A binder for the iron chaperone of Bifidobacterium tsurumiense faced a largely helical surface crowded with charged side chains, with a few alanines between them. Covering such a surface strips water from acids and bases, a cost that polar partners or close packing must repay. Nothing here was measured in the laboratory: the structures and the effect of every change were computed.

The target sequence was: MTENAVDAKLIEEYIAEQPEERQAILRKVHETIDAAIGQYTATMAYGMPTYRGRRNIIHFASQKHLLGIYPGSQAIVQFAEELKPYKTSKGAIQFPFDKPIPYELIGRIAKWGYGQQS

The starting binder, a nanobody numbered sequentially along its chain, was: QVQLVESGGGSVQPGESLRLSCQASGRDFREITFAWYRQAPGKQRELVARITRYGILMYGDSAWGRFTISRDNTRNTVYLQMTSLNVEDTAVYYCNGIRYDYGTGLRRYSYWGRGTQVTVSS

Predicted structure:
Amino acid sequence: MTENAVDAKLIEEYIAEQPEERQAILRKVHETIDAAIGQYTATMAYGMPTYRGRRNIIHFASQKHLLGIYPGSQAIVQFAEELKPYKTSKGAIQFPFDKPIPYELIGRIAKWGYGQQS
Amino acid sequence: QVQLVESGGGSVQPGESLRLSCQASGRDFREITFAWYRQAPGKQRELVARITRYGILMYGDSAWGRFTISRDNTRNTVYLQMTSLNVEDTAVYYCNGIRYDYGTGLRRYSYWGRGTQVTVSS
């Protein structure tokens, strides 16, 4: 049996402070990112849950009407075709809560970002 | 705790298919995220496929659309369907389970089976 190498207490606290109806979505987001990269330091940057390898790989934030995913500008370029349905900026993607959240896409973005740092 | 027992390994020829099974016990199966890893001789263990407890799928590069992970919550079993096998798929395949412990810092506990050998040779 292999023990857990990651302590995500700060991320858990962030999720627990969100409205109850958001918490299930945010747990799915966390578990998707965790499963995609597996080894990271869980921390907070700019008030956001942050997954850090050698550098910050990806962040998320829960806003009133949208989930923000912050994988950095290179990831936005890499996934540009699949991100066409969503509003994006240089380093951020907006996923409205009132539409399906593409968890598998988020996982692929996180995995790609993890792979760029190694 | 969680106990994982793999089965379904064996020797096959290139191009053939195998289905691996992982029987889980000890904790609520529905709370566990499962994965298959493999380790070929002289290589590091690598992710083959993962299915989260929510059913979200992730595939490692080695799967190449040839492998499918699935779970049957009624039989407490996770499967890896492997098709179009080639010599480079020869490895020990390990079942992995991850449990998240909410309320205690989102600690993650990982459990491993002892593995099942898959050998592809002509």

In the starting model, the binder's CDR2 loop lay across the target's helices. Its Arg53 formed a salt bridge with target Glu31, its Tyr54 rested against target Lys28 and Glu31, and its Arg50 and Met58 met target Ala35. The binder's CDR3 reached the target's Glu12, Glu31 and Asp34. This design served as the current lead until a variant surpassed it.

Variant 1, Thr33→Tyr/Gly103→His, gave a large predicted loss. Binder Thr33, in CDR1, had made no consistent contact, while the backbone of binder Gly103, in CDR3, had hydrogen-bonded to target Glu12. The variant could not be placed reliably on the target. Either larger side chain may have crowded its surroundings, but their effects could not be separated.

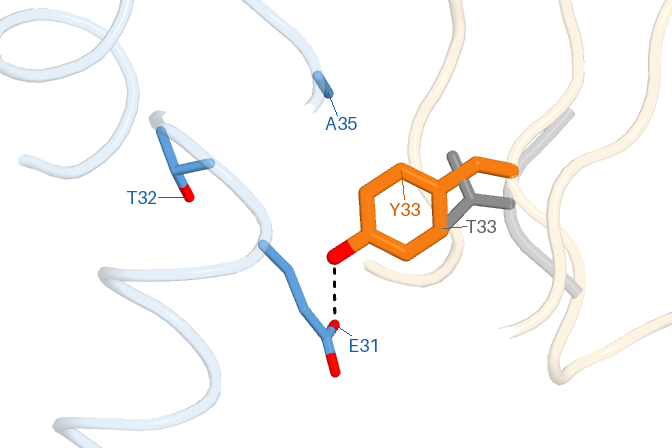
Thr33→Tyr near target Glu31, Thr32 and Ala35, with the old side chain in gray, the new one in orange and target residues in blue. Each close-up shows one of several predicted models, with close polar atoms joined by dashes; the discussion ignores those that don't recur across predictions.

Variant 2 carried Thr52→Val/Leu106→Ile, and the modelled interaction was about as strong as before. Binder position 52, in CDR2, only grazed target Ala35 with either side chain. In CDR3, Leu106 had packed against the target's Ala8, Ile11, Glu12 and His30; isoleucine kept Ala8 and Glu12 but otherwise turned to Lys9 and Glu13. One set of contacts apparently substituted for another, and the current lead stayed.

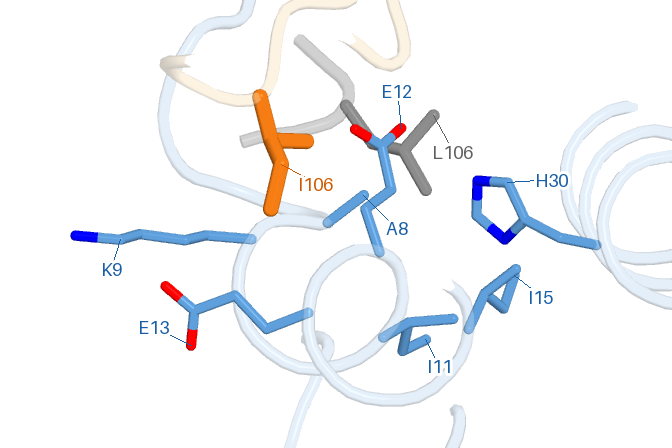
Leu106→Ile among target Ala8, Lys9, Ile11, Glu12, Glu13 and His30.

Variant 3, Leu106→Gly alone, was computed to be roughly neutral. Glycine only brushed target Ala8 and Glu12, and the backbones of binder Gly103 and Gly105 lost their hydrogen bonds to Glu12. However, binder Tyr102 now lay against that glutamate, and binder Tyr109 reached target Glu3. The loop seemed able to compensate for the missing leucine, but the substitution was not adopted.

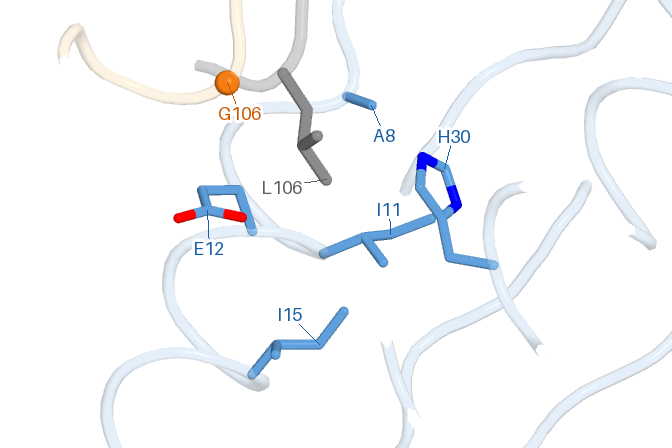
Leu106→Gly beside target Ala8, Ile11, Glu12 and His30.

With Tyr59→Lys, variant 4 showed essentially no predicted change and was set aside. This CDR2 residue hydrogen-bonded to target Lys111 through its backbone, both before and after. A main-chain bond can survive a very different side chain, which probably explained the indifference.

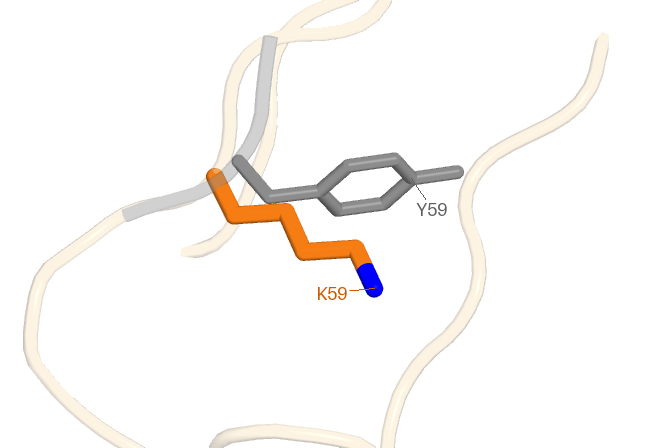
Tyr59→Lys, with no target residue close enough to be drawn.

In variant 5, Ile56→Trp/Tyr111→Val, the modelled interaction became much weaker. Binder Ile56, in CDR2, had fitted against target Tyr103 and Glu104, whereas tryptophan kept only Tyr103. Nearby, binder Leu57 lost its backbone bond to Glu104, and binder Met58 left target Thr32. The bulky indole may have displaced CDR2, although the valine in CDR3 also gave up the tyrosine's contact with target Met1.

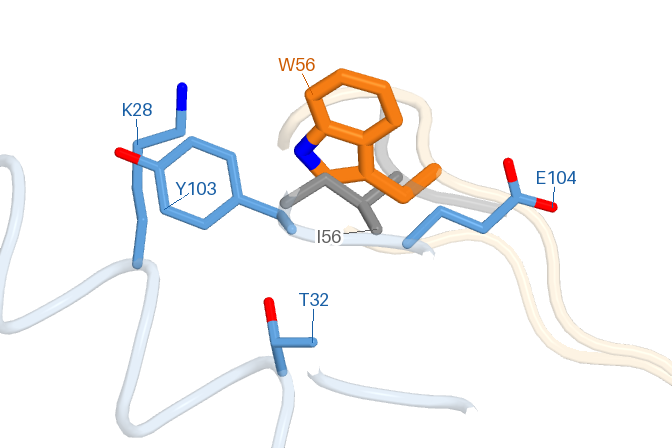
Ile56→Trp near target Lys28, Thr32, Tyr103 and Glu104.

Variant 6 combined Arg53→Phe/Gly105→Leu/Tyr111→Arg and was computed to be strongly unfavorable. The original residues had supplied, respectively, the salt bridge to target Glu31, a backbone bond to target Glu12 and packing against target Met1. No dependable model of the new complex emerged. Phenylalanine cannot neutralize a carboxylate, which offered one plausible cause among the simultaneous changes.

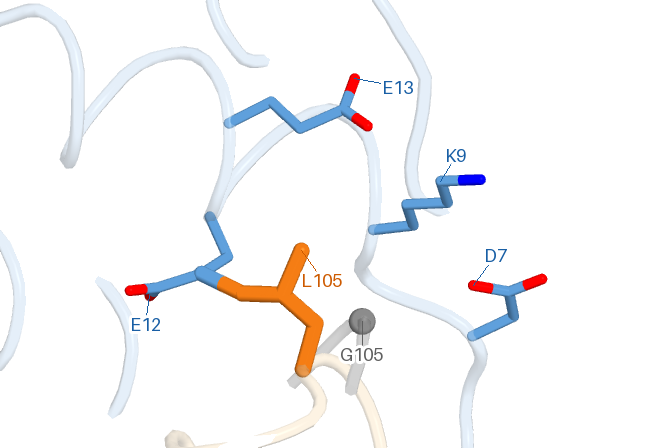
Gly105→Leu near target Asp7, Lys9, Glu12 and Glu13.

Variant 7, Arg53→Asn/Tyr102→Ala/Thr104→Lys, was expected to hurt binding severely, and its position on the target was uncertain. Binder Tyr102 had leaned on target Arg27 and hydrogen-bonded to target Glu31, while binder Thr104 had scarcely met target Glu12. Replacing Arg53 and Tyr102 together removed both the charge and the hydroxyl offered to Glu31, possibly leaving that acid poorly satisfied.

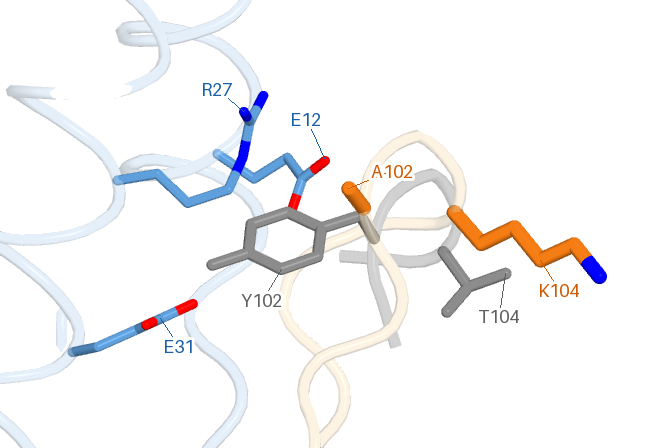
Tyr102→Ala/Thr104→Lys with target Glu12, Arg27 and Glu31.

Variant 8, Tyr59→Ser/Tyr100→Trp/Leu106→Gly, produced a predicted gain. In CDR3, Tyr100 had packed on target Glu31 and Asp34 and hydrogen-bonded to the latter. Tryptophan lacked that bond but extended the packing to target Ala8 and His30, both formerly touched by binder Leu106. Gly106 formed a main-chain hydrogen bond with the backbone of Ala8, and Ser59 kept the bond to target Lys111, although binder backbone bonds to target Glu12 and Glu104 disappeared.

Since Leu106→Gly alone had been neutral, the larger ring may have exploited the space it vacated, but no variant isolated the tryptophan. All three substitutions entered the current lead.

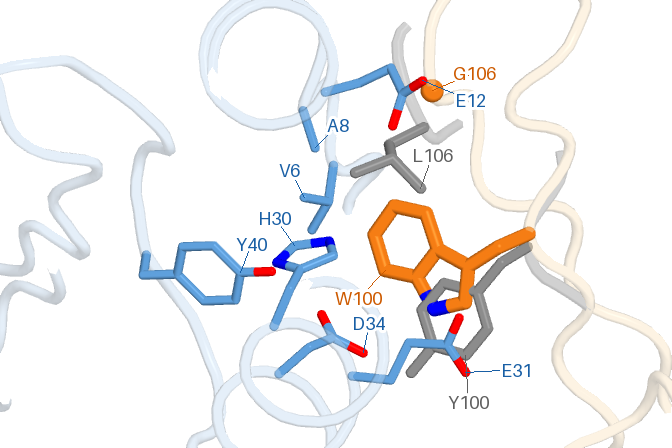
Tyr100→Trp/Leu106→Gly with target Ala8, Glu12, His30, Glu31 and Asp34.

Variant 9 introduced Asn96→Ser/Arg108→Ile/Ser110→Ile, all in CDR3, and the modelled interaction weakened. Binder Arg108 had packed against target Val6 and Asp34 and formed a salt bridge with the aspartate; isoleucine merely grazed Val6. Binder position 96 made no lasting contact in either form, and position 110 lost a faint one with target Glu3. The arginine was therefore the likeliest source of the loss.

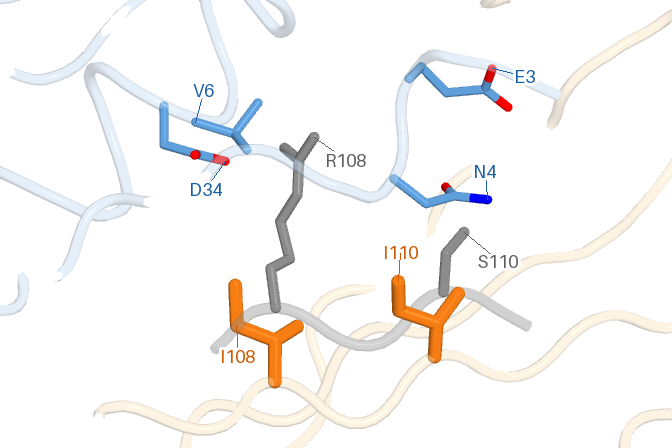
Arg108→Ile/Ser110→Ile near target Glu3, Asn4, Val6 and Asp34.

For variant 10, Asn96→Thr/Trp100→Phe/Arg108→Glu, the predicted loss was large, and no credible arrangement of the complex was found. Binder Asn96 had not engaged the target, but phenylalanine shrank the ring that had spanned target Ala8, His30, Glu31 and Asp34. Glutamate also put a negative charge where arginine had paired with Asp34. Reduced packing and repulsion could both have contributed.

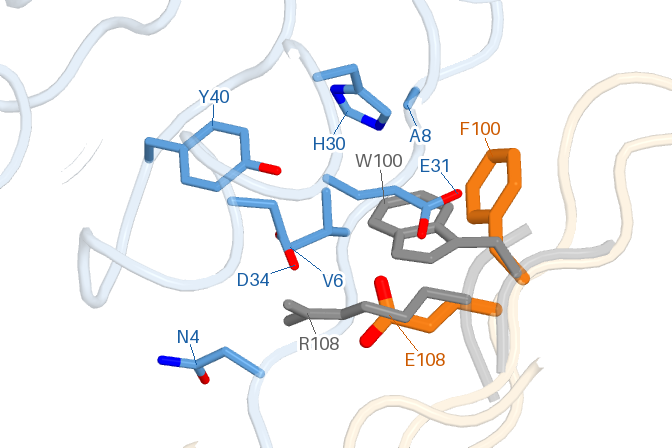
Trp100→Phe/Arg108→Glu laid onto the current lead's pose, with target Val6, Ala8, His30, Glu31 and Asp34.

Variant 11, Arg108→Leu, was computed to be unfavorable. Like isoleucine, leucine hardly reached target Val6 and offered nothing to target Asp34, and binder Trp100 again lost contact with target Ala8. New contacts elsewhere, including binder Met58 with target Gly107, did not make up the difference. This single substitution suggested that a purely hydrocarbon side chain was a poor neighbor for the aspartate.

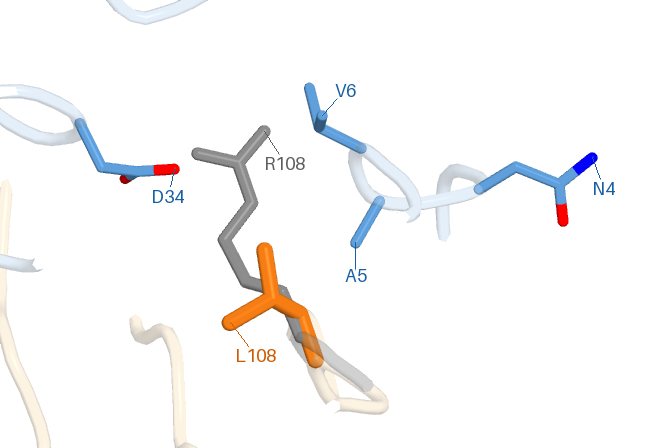
Arg108→Leu beside target Asn4, Ala5, Val6 and Asp34.

Variant 12, Tyr102→Phe/Gly105→Phe, was expected to hurt binding. Without its hydroxyl, binder residue 102 lost the hydrogen bond to target Glu31, though the ring kept its packing and added target His30. Binder residue 105 skimmed target Asp7, Ala8 and Lys9 in either form. Binder Tyr54 and Trp100 even gained hydrogen bonds, so the contacts did not readily explain the loss.

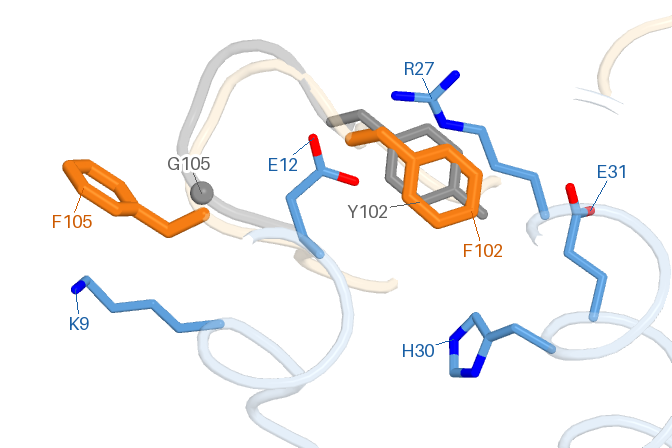
Tyr102→Phe/Gly105→Phe with target Lys9, Glu12, Arg27, His30 and Glu31.

When Tyr54→Asn/Gly105→Ala was tried as variant 13, the modelled interaction weakened sharply, leaving no trustworthy structure to inspect. Binder Tyr54 had covered target Lys28 and Glu31, whose methylene groups can support an aromatic ring, and asparagine offered far less surface. Alanine may also have restricted the CDR3 backbone at a position that had touched the target only lightly.

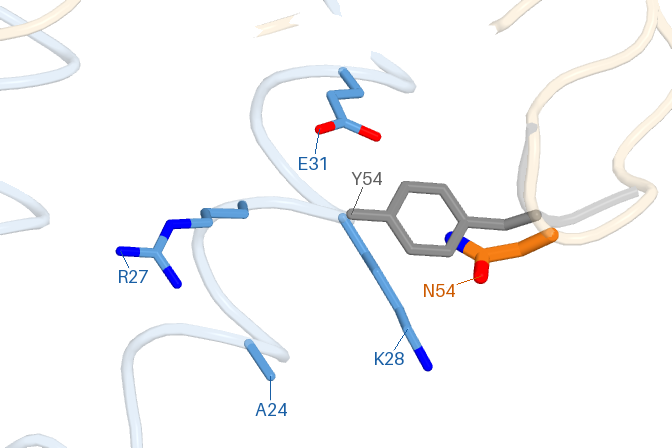
Tyr54→Asn near target Ala24, Arg27, Lys28 and Glu31.

Variant 14, Met58→Phe, was computed to be favorable. The CDR2 methionine had rested on target Ala35 and Ala36; phenylalanine retained both and also reached target Gly107. Alanine and glycine leave shallow, nonpolar patches on a helix, which a flat, rigid ring may cover better than a flexible chain. Although binder Trp100 lost its contact with target Ala8, this variant became the current lead.

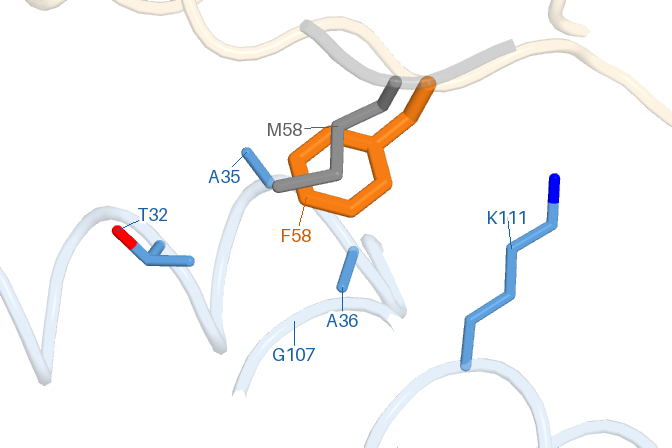
Met58→Phe among target Thr32, Ala35, Ala36, Gly107 and Lys111.

Variant 15, Arg108→Gln, left the predicted strength about the same and was not retained. The salt bridge to target Asp34 vanished, and glutamine only lightly touched that residue and target Val6, while binder Tyr102 gained packing on target Glu31. Set beside the leucine result, this suggested that polarity mattered more here than positive charge, although the two were tested in different leads.

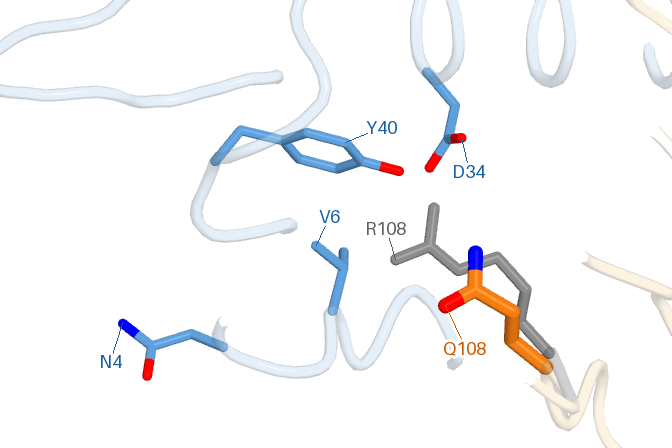
Arg108→Gln beside target Asn4, Val6, Asp34 and Tyr40.

Variant 16 carried Arg50→Phe/Tyr102→Phe, and the modelled interaction grew stronger. Binder Arg50, in CDR2, had touched target Ala35 and hydrogen-bonded to its backbone; phenylalanine instead packed across target Thr32, Ala35 and Ala36. Binder Phe102 traded the Glu31 hydrogen bond and Arg27 contact for packing on target His30 and Glu31, while keeping Glu12. The whole nanobody shifted, bringing its framework Leu47 onto target Ala36 and its Tyr54 onto target Arg27, and breaking its Ser59 bond to target Lys111.

A nonpolar ring plausibly suited the alanine patch better than a charged group, but neither substitution was tested alone. Both were carried into the current lead.

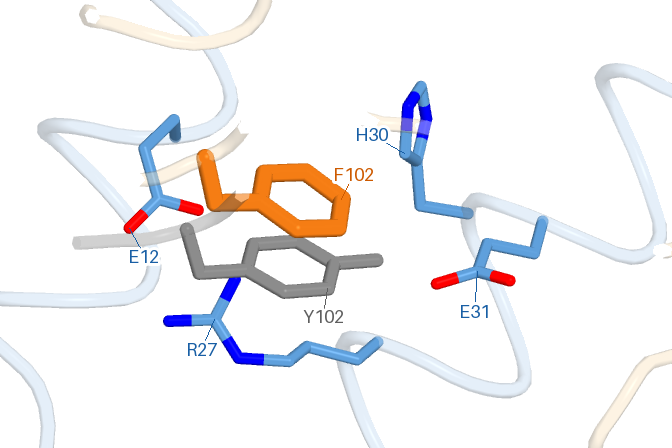
Tyr102→Phe with target Glu12, Arg27, His30 and Glu31.

Variant 17, Trp100→Tyr/Phe102→Tyr/Gly106→Leu, was computed to be about equivalent to the current lead. These substitutions restored the starting CDR3. Its tyrosines again hydrogen-bonded to target Glu31 and Asp34, Leu106 took over target Ala8 and His30 from the tryptophan, and backbone bonds to target Glu12 returned. With phenylalanines at binder positions 50 and 58, either version of the loop apparently served, and the lead was unchanged.

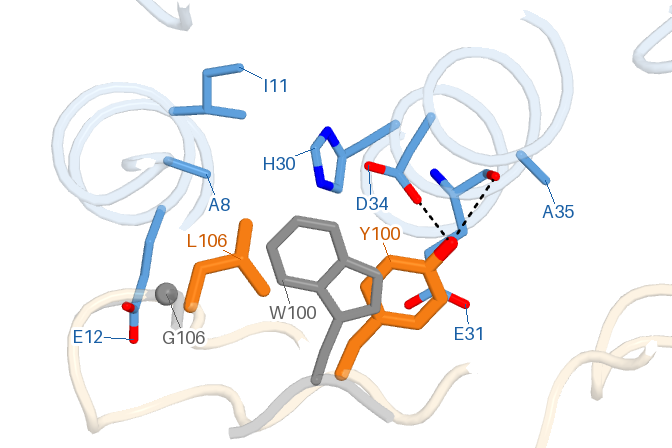
Trp100→Tyr/Gly106→Leu with target Ala8, Glu12, His30, Glu31 and Asp34.

Variant 18, Tyr54→Glu/Trp100→Tyr, brought a large predicted loss. Binder Glu54 formed a salt bridge with target Lys28 but gave up the ring's packing on target Arg27 and Glu31. Binder Tyr100 hydrogen-bonded to target Asp34 yet did not reach target Ala8 or His30, and this time no Leu106 covered them. The new polar bonds seemingly could not repay the surface lost at these two positions.

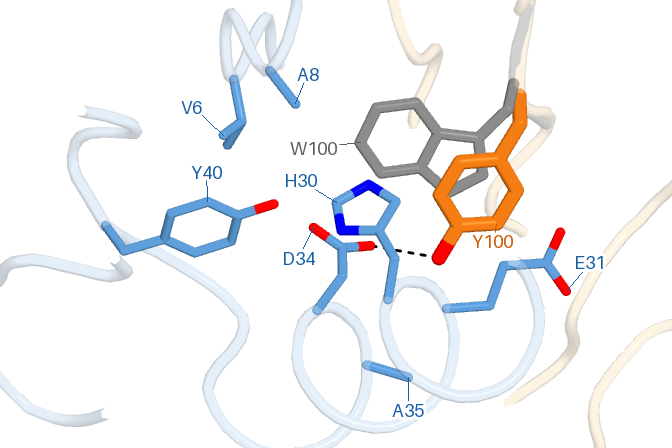
Trp100→Tyr near target Ala8, His30, Glu31 and Asp34.

The best design overall was variant 16, carrying Arg50→Phe/Met58→Phe/Tyr59→Ser/Tyr100→Trp/Tyr102→Phe/Leu106→Gly. Its interface was modelled with confidence, and its predicted interaction was far stronger than that of the starting nanobody.

Its sequence was: QVQLVESGGGSVQPGESLRLSCQASGRDFREITFAWYRQAPGKQRELVAFITRYGILFSGDSAWGRFTISRDNTRNTVYLQMTSLNVEDTAVYYCNGIRWDFGTGGRRYSYWGRGTQVTVSS

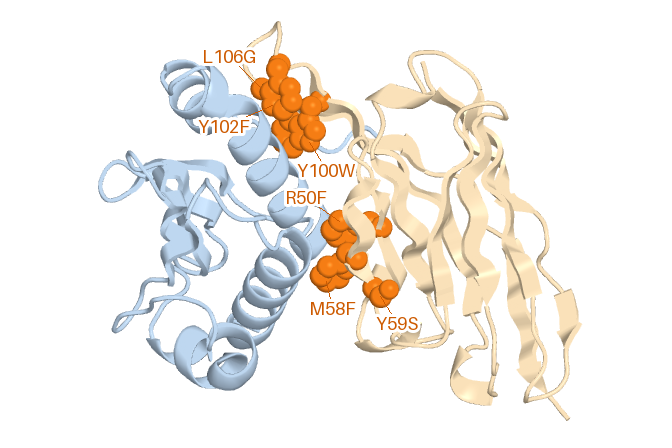
The whole final complex, with the target in pale blue, the binder in pale orange and the side chains that differ from the start as orange spheres.

For this target, the predictions favored aromatic rings over the small helical residues Thr32, Ala35, Ala36 and Gly107. Binder Phe58 had the clearest support, having been tested alone, and Phe50 complemented it. They also favored covering target Ala8 and His30, either with binder Trp100 alongside Gly106 or with Leu106 alongside Tyr100, while binder position 102 could be phenylalanine or tyrosine in those respective loops.

Around the charged residues, the favored designs kept binder Arg53 paired with target Glu31, binder Tyr54 across target Lys28 and Glu31, and a polar arginine or glutamine at binder position 108, facing target Asp34. Binder position 59 tolerated varied side chains. The predictions argued against aliphatic residues at binder position 108. Less certainly, because the changes came in combinations, they also argued against an acid there, a nonaromatic residue at 54, tryptophan at 56, and replacing the binder's Arg53, Gly103 or Gly105.